Nanobody design against a DUF4158 protein

The target is a DUF4158 domain-containing protein from Chloroflexota bacteria, and the sequence used may be just one domain of it. The site is a mostly helical surface with adjoining loops, mixing charged, polar and nonpolar side chains.

Target sequence: MSESAFSHEELLRDAKFKPEDIAEIHQRRRDNNRLGFAYQLAFVRLTNRLPAQQPLEILDELLTYVAVQLDIPGPAIAEYQQRRQTIVEHGGAVVDYLGLRSFGEGEIQADIYGRFREVP

Starting nanobody: QVQLAESGGGLVQPGGSLRLSCSASGGFSTNYLMGWYRQAPGKQRELVASIISGGGTYTNYADSVKGRFTISRDNVEKRVYLEMNNLKPEDTAVYYCNAIIRTDEYWGQGTQVTVSS

Co-folded model of the target and the binder:
């Protein structure tokens, strides 16, 4: 019985950031916001949906891998969880960044399984 | 710049054991993903085992090595180990250490493991 939600190969394929991603993440200035935004970005790429927002749905291994890539301690996500409006805004920004609003307005996020493309 | 050095490869009989070591030199944070890949002649390089360290510790194994191989790290040194038990001829390959530190990926030169009678 596997304890991971995904394989190492899936993490490397779907959750590894490219330089363009790093530039987008760095539009936020504080570590907790960078970690939270990047986590949501990686989550969408890995799962083709947004994480639940309130509270933010956490996949611990994914968060740890995102934290490794940003060199930000994963526990900073706890501070991000307090930022309810920021979490929702970042979810929208991730969808915009990935170009996923090409489906029906307002309904393309977590409820549109299998319609997301992994690469913009 | 990080440099990776593997050691511990060699020739062993089926059923035997080997311990591979990978050391990382240069500055890097306590947050990393390190692991072992292997490549047999004529085959694609495949993940064998990985360890992610950065607020929690997570390991992953290829199905073909689960229960026989164990990845671990040395808390005192910047080293990662692969303990390989009950080795089989199909484990014969060049084993490569890999590290992801921030967004940079590093590879060692590889060490040959040969399992043969």
């Amino acid at each position: 019985m596997s304890e991971s939600a995904f394989s190492h190969e899936e993490l490397l394929r779907d959750a590894k950031f490219k330089p363009e991603d790093i530039a987008e993440i760095h539009q936020r200035r504080r570590d907790n916001n960078r970690l939270g935004f990047a986590y949501q970005l990686a989550f969408v790429r890995l799962t083709n949906r947004l994480p639940a927002q309130q509270p933010l749905e956490i996949l611990d291994e994914l968060l740890t891998y995102v934290a490794v890539q940003l060199d930000i301690p994963g526990p900073a996500i706890a501070e991000y969880q307090q930022r309810r409006q920021t979490i929702v805004e970042h979810g929208g920004a991730v969808v915009d960044y990935l170009g996923l609003r090409s489906f029906g307005e307002g309904e393309i996020q977590a409820d549109i399984y299998g319609r997301f493309r992994e690469v913009p | 710049q990080v440099q990776l050095a593997e050691s511990g490869g060699g020739l062993v009989q089926p059923g035997g054991s080997l311990r591979l070591s990978c050391s990382a030199s240069g500055g890097f944070s306590t947050n990393y993903l390190m692991g072992w890949y292997r490549q047999a002649p004529g085959k694609q390089r495949e993940l064998v085992a990985s360890i992610i360290s950065g607020g929690g510790t997570y390991t992953n194994y290829a199905d073909s090595v689960k229960g026989r191989f164990t990845i671990s790290r040395d808390n005192v040194e910047k080293r990662v180990y692969l303990e390989m038990n009950n080795l089989k001829p199909e484990d014969t390959a060049v084993y490569y250490c890999n590290a992801i530190i921030r967004t940079d990926e590093y590879w060692g030169q590889g060490t040959q493991v040969t399992v043969s009678s």

Numbering runs sequentially along each chain, without an antibody scheme. Every structure here, and every gain or loss in binding, is a computational estimate rather than a measurement. Each round applies script-chosen substitutions to the running best, initially the starting nanobody, and compares the two.

Round 1 tries Tyr58→Arg + Ile100→Leu. Tyr58, in CDR2, rests against the target's Asp60, Glu61 and Thr64, while Ile100, in CDR3, grazes its Lys16, Tyr65 and Val68. Should the pair be adopted, the target is predicted to be held far more weakly. No reliable binding arrangement emerges. Arginine might seem suited to an acidic patch, but complementary charge does not ensure a fit, and either substitution could be responsible.

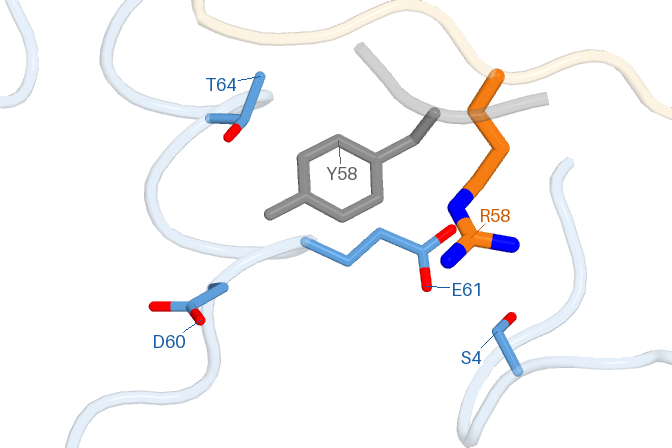
Tyr58→Arg near the target's Asp60, Glu61 and Thr64, with the old side chain gray, the new one orange and target residues blue. Each close-up shows one of several predicted models, with close polar atoms joined by dashes; the description keeps to bonds found in a majority of the models.

Round 2 tries Arg102→Tyr + Thr103→Trp in CDR3. Arg102 forms a salt bridge with the target's Asp71; Thr103 touches its Ile22 and makes a backbone hydrogen bond to its Lys16. Predicted affinity is severely compromised, and the binder's placement becomes uncertain. Tyrosine cannot supply the positive charge, and tryptophan may be too bulky.

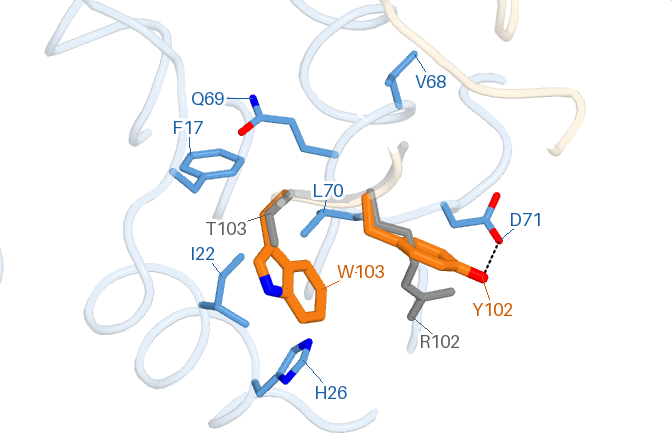
Arg102→Tyr + Thr103→Trp near the target's Ile22, Gln69 and Asp71.

Round 3 tries Ile100→Val, shortening the side chain that grazes the target's Lys16, Tyr65 and Val68. The variant is predicted to be less able to bind. Valine brushes only Val68, suggesting that even light contacts here are worth a methyl group.

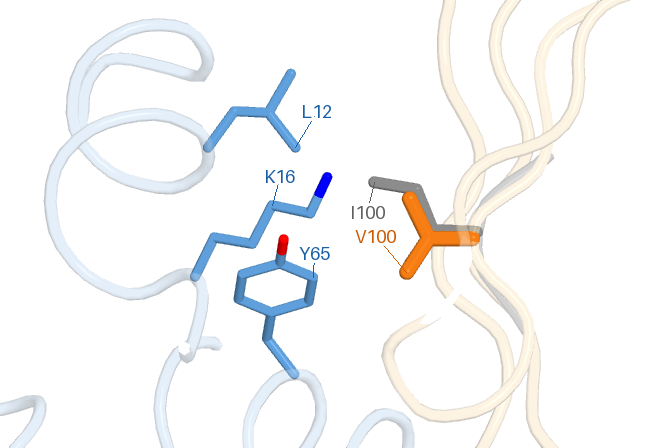
Ile100→Val near the target's Leu12, Lys16 and Tyr65.

Round 4 tries Asn31→Ser + Ile52→Thr. Asn31, in CDR1, leans on the target's Val68, and Ile52, in CDR2, on its Thr64 and Tyr65. Together, these give a much lower computed affinity, with no dependable model of the complex. Both side chains shrink, possibly loosening the fit against the helix, but their effects cannot be separated.

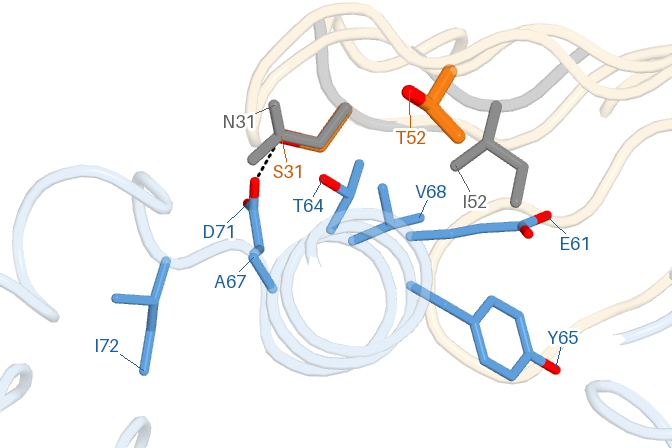
Asn31→Ser + Ile52→Thr near the target's Thr64, Tyr65 and Val68.

Round 5 tries Gly54→Phe + Tyr58→Asp in CDR2. Gly54 skims the target's Thr64, Ala67 and Gly74, and Tyr58 covers Asp60, Glu61 and Thr64. With this pair, the binder is expected to grip far worse, and its position is unresolved. The new ring may lack room, and aspartate may be repelled by the acidic patch.

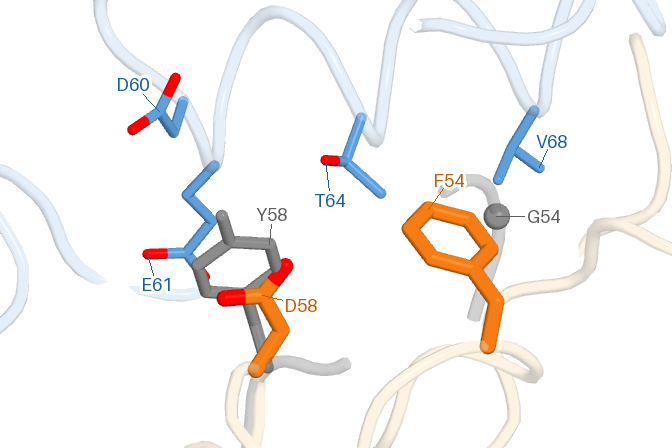
Gly54→Phe + Tyr58→Asp, overlaid on the earlier design's pose, near the target's Asp60, Glu61, Thr64 and Val68.

Round 6 tries Ser29→Gly + Arg102→Tyr. Ser29, in CDR1, hydrogen bonds to the target's Asp71, which is also Arg102's salt-bridge partner. If both are replaced, predicted binding is much poorer. No trustworthy arrangement is found, plausibly because the carboxylate loses its partners from both loops at once.

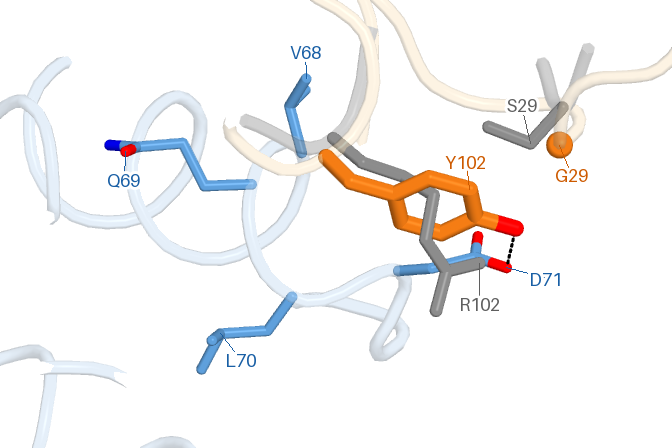
Ser29→Gly + Arg102→Tyr near the target's Val68, Gln69, Leu70 and Asp71.

Round 7 tries Gly54→Tyr, where the binder passes close to the target's Thr64, Ala67 and Gly74. Should it be adopted, the modelled hold is far weaker, and the complex cannot be placed with confidence. This substitution is damaging on its own, probably because the gap is too narrow for an aromatic ring.

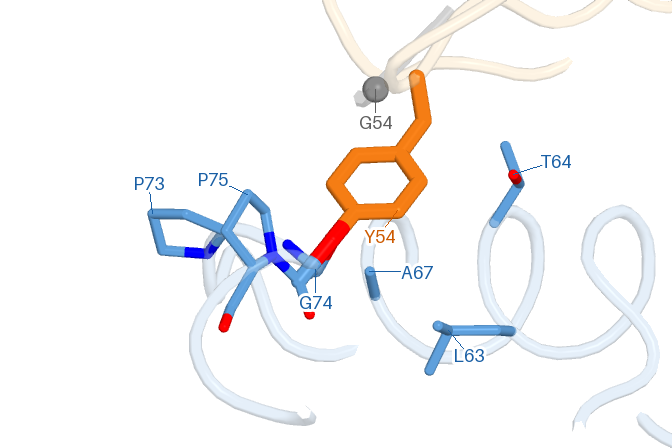
Gly54→Tyr near the target's Thr64, Ala67, Pro73 and Gly74.

Round 8 tries Tyr58→Ser + Thr103→Ser. Tyr58 lies on the target's Asp60, Glu61 and Thr64, and Thr103 meets its Ile22 and Lys16. Predicted affinity falls sharply. Ser58 touches and hydrogen bonds to Glu61 but loses Asp60 and Thr64, while Ser103 keeps the Lys16 bond but loses Ile22. The binder's framework Leu47 gains contact with the target's Glu9. The new interactions apparently cannot repay the lost packing.

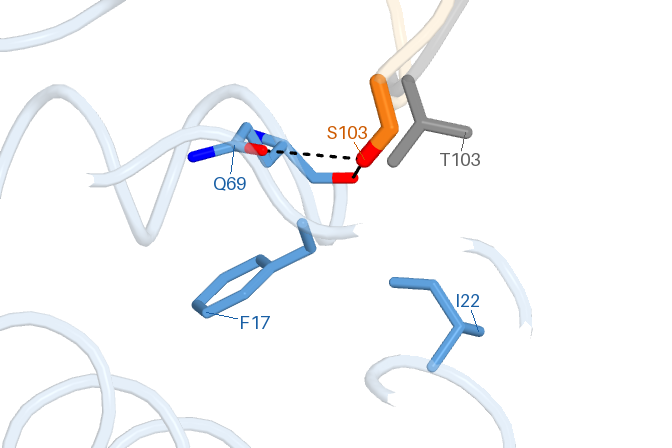
Thr103→Ser near the target's Phe17, Ile22 and Gln69.

Round 9 tries Tyr32→Asp, at a CDR1 residue that only brushes the target's Val68. The variant is predicted to be far less able to bind, and yields no credible complex. So faint a contact does not explain this; the ring may instead support the loop's shape.

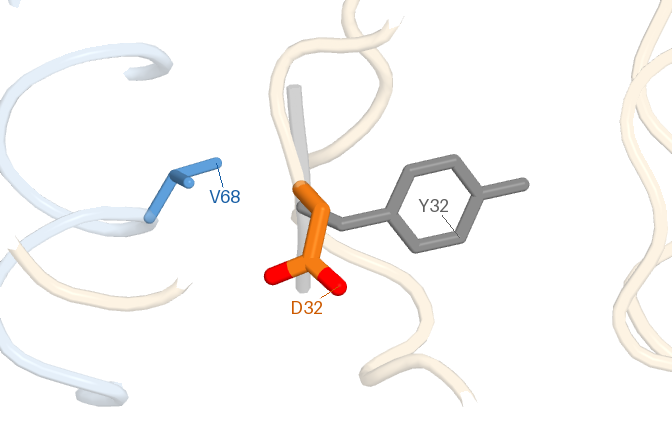
Tyr32→Asp near the target's Val68.

Round 10 tries Gly54→His + Arg102→Tyr. Gly54 sits close to the target's Thr64, Ala67 and Gly74, and Arg102 pairs with its Asp71. Introducing both greatly lowers the computed affinity and leaves the placement uncertain. Crowding at 54 and loss of the salt bridge are both plausible causes. Arg102→Tyr has fared badly with three different partners, which is suggestive, though it has not been isolated.

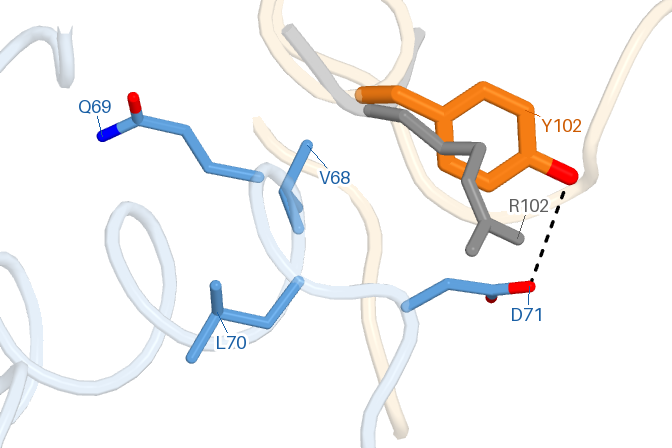
Arg102→Tyr near the target's Val68, Gln69, Leu70 and Asp71.

Round 11 tries Ile52→Val + Tyr58→Asn. Between them, the old residues cover the target's Asp60, Glu61, Thr64 and Tyr65. With this pair, the predicted grip is much worse, and no reliable arrangement appears. Trimming both side chains may leave too little surface against the helix.

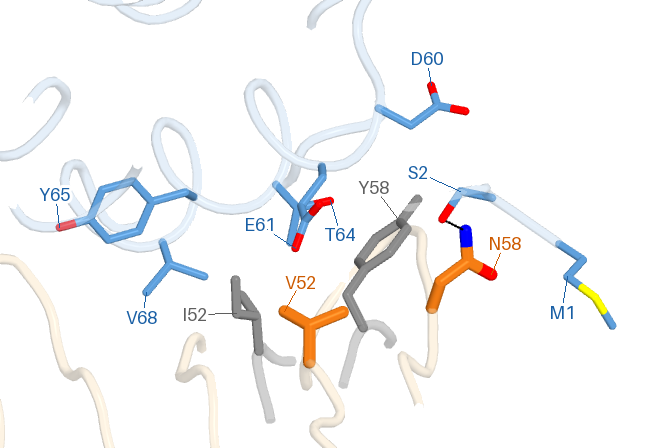
Ile52→Val + Tyr58→Asn near the target's Asp60, Glu61, Thr64 and Tyr65.

Round 12 tries Ser29→Leu + Asn31→Ile. Ser29 hydrogen bonds to the target's Asp71, and Asn31 touches its Val68. If these substitutions are made, binding is expected to be far poorer. The model offers no dependable contacts, but neither new side chain can donate a hydrogen bond, a likely drawback beside a carboxylate.

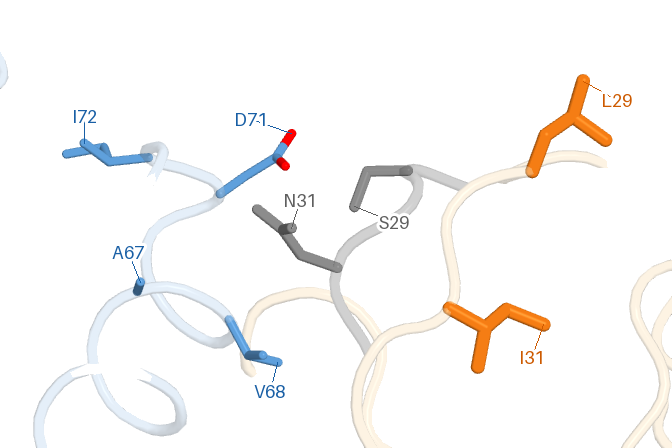
Ser29→Leu + Asn31→Ile, overlaid on the earlier design's pose, near the target's Val68 and Asp71.

Round 13 tries Gly54→Ser + Tyr58→Ile. Gly54 skims the target's Thr64, Ala67 and Gly74, and Tyr58 rests on Asp60, Glu61 and Thr64. Should both be adopted, the target is predicted to be held more tightly, and this becomes the running best. Ser54 hydrogen bonds to the backbone of the target's Ile72 and Gly74, including a backbone-to-backbone bond with Gly74. Ile58 retains Asp60 and Glu61. Elsewhere, the binder's Thr103 gains Gln69 but loses its bond to Lys16, and Asn31 leaves Val68. A small residue at 54 seems to fasten CDR2 to the target's backbone, although Ile58 may share the credit.

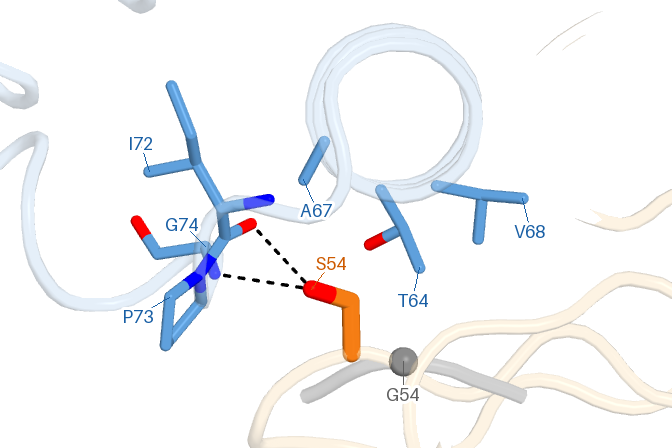
Gly54→Ser near the target's Ala67, Ile72, Pro73 and Gly74.

Round 14 tries Ser54→Gly + Ile100→Leu. Ser54 bonds to the target's Ile72 and Gly74, and Ile100 now grazes its Leu12, Tyr65 and Val68. Predicted affinity is heavily compromised, with no convincing placement, so Ser54 and Ile100 stay. Glycine may loosen the new attachment, but leucine also featured in round 1's decline and could contribute.

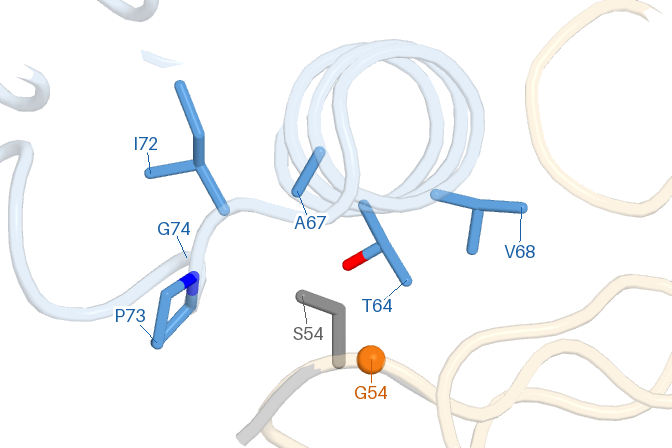
Ser54→Gly near the target's Ala67, Ile72 and Gly74.

Round 15 tries Ile52→Thr + Gly56→Val in CDR2. Ile52 now packs against only the target's Thr64, which Gly56 lightly touches. The variant is predicted to be better able to bind and becomes the running best. Thr52 keeps the packing, Val56 still just grazes Thr64, and Ser54 gains contact with the target's Ala67. The loop may be settling more snugly, though neither substitution is isolated. Ile52→Thr also appeared in round 4, so its presence alone does not decide the outcome.

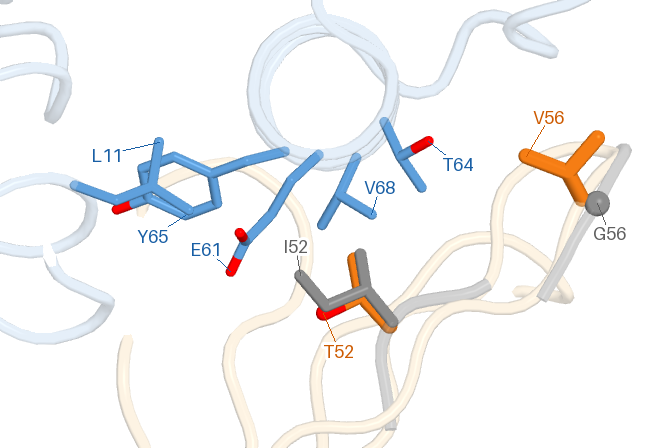
Ile52→Thr + Gly56→Val near the target's Glu61, Thr64, Tyr65 and Val68.

Round 16 tries Ser54→Ala. By now, Ser54 rests on the target's Ala67 and bonds to Gly74 only backbone to backbone. Introduced into the binder, alanine improves the computed affinity and is carried forward. Both interactions survive, so the contacts alone do not explain the gain. Perhaps a methyl group fills the gap without the cost of burying an unpaired hydroxyl.

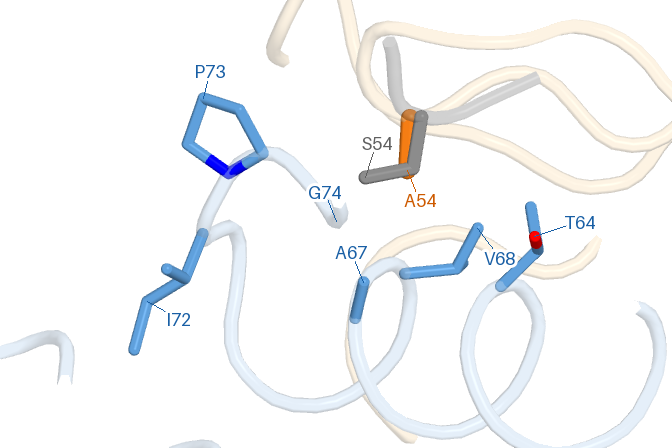
Ser54→Ala near the target's Ala67, Ile72 and Gly74.

Round 17 tries Asn31→Lys + Thr52→Phe. Asn31 now hydrogen bonds to the target's Asp71, and Thr52 sits against its Thr64. With this pair, the binder is predicted to grip far worse, and no reliable complex is obtained. Lysine may be too long to reproduce the hydrogen bond, or phenylalanine may crowd the helix.

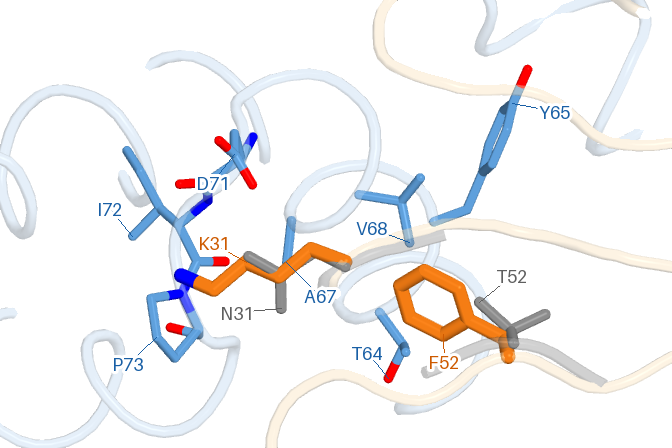
Asn31→Lys + Thr52→Phe, overlaid on the earlier design's pose, near the target's Thr64, Val68 and Asp71.

The overall best is the round 16 design, carrying Ile52→Thr + Gly54→Ala + Gly56→Val + Tyr58→Ile, all in CDR2. Its interface is modelled with confidence, and it is predicted to bind far better than the start.

Final nanobody: QVQLAESGGGLVQPGGSLRLSCSASGGFSTNYLMGWYRQAPGKQRELVASITSAGVTITNYADSVKGRFTISRDNVEKRVYLEMNNLKPEDTAVYYCNAIIRTDEYWGQGTQVTVSS

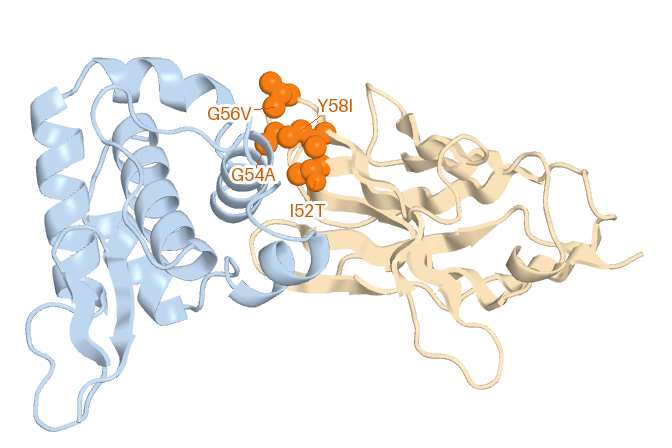
The final complex, with the target pale blue, the binder pale orange and side chains that differ from the start as orange spheres.

Against this target, the predictions favor a compact CDR2 fitted closely to the helix. Position 54 does best with alanine, which touches the target's Ala67 while its backbone bonds to Gly74. Branched side chains of modest size work together around it: Thr52 and Val56 at the target's Thr64, and Ile58 across Asp60, Glu61 and Thr64. The target's Asp71 appears to want hydrogen-bond donors and a positive charge, supplied by the binder's Ser29, Asn31 and Arg102.

The favored design also keeps Leu33 against the target's Tyr65, Leu47 and Ser50 at its His8, Asn60 bonded to its Glu61, and Thr103 against its Ile22 and Gln69. Of these, only Thr103 is varied, and never alone.

The clearest things to avoid are tyrosine at 54, aspartate in place of Tyr32 and shortening Ile100 to valine. Paired substitutions also argue, less firmly, against other rings at 54, a ring at 52, charged or small polar residues at 58, and removing the partners of the target's Asp71.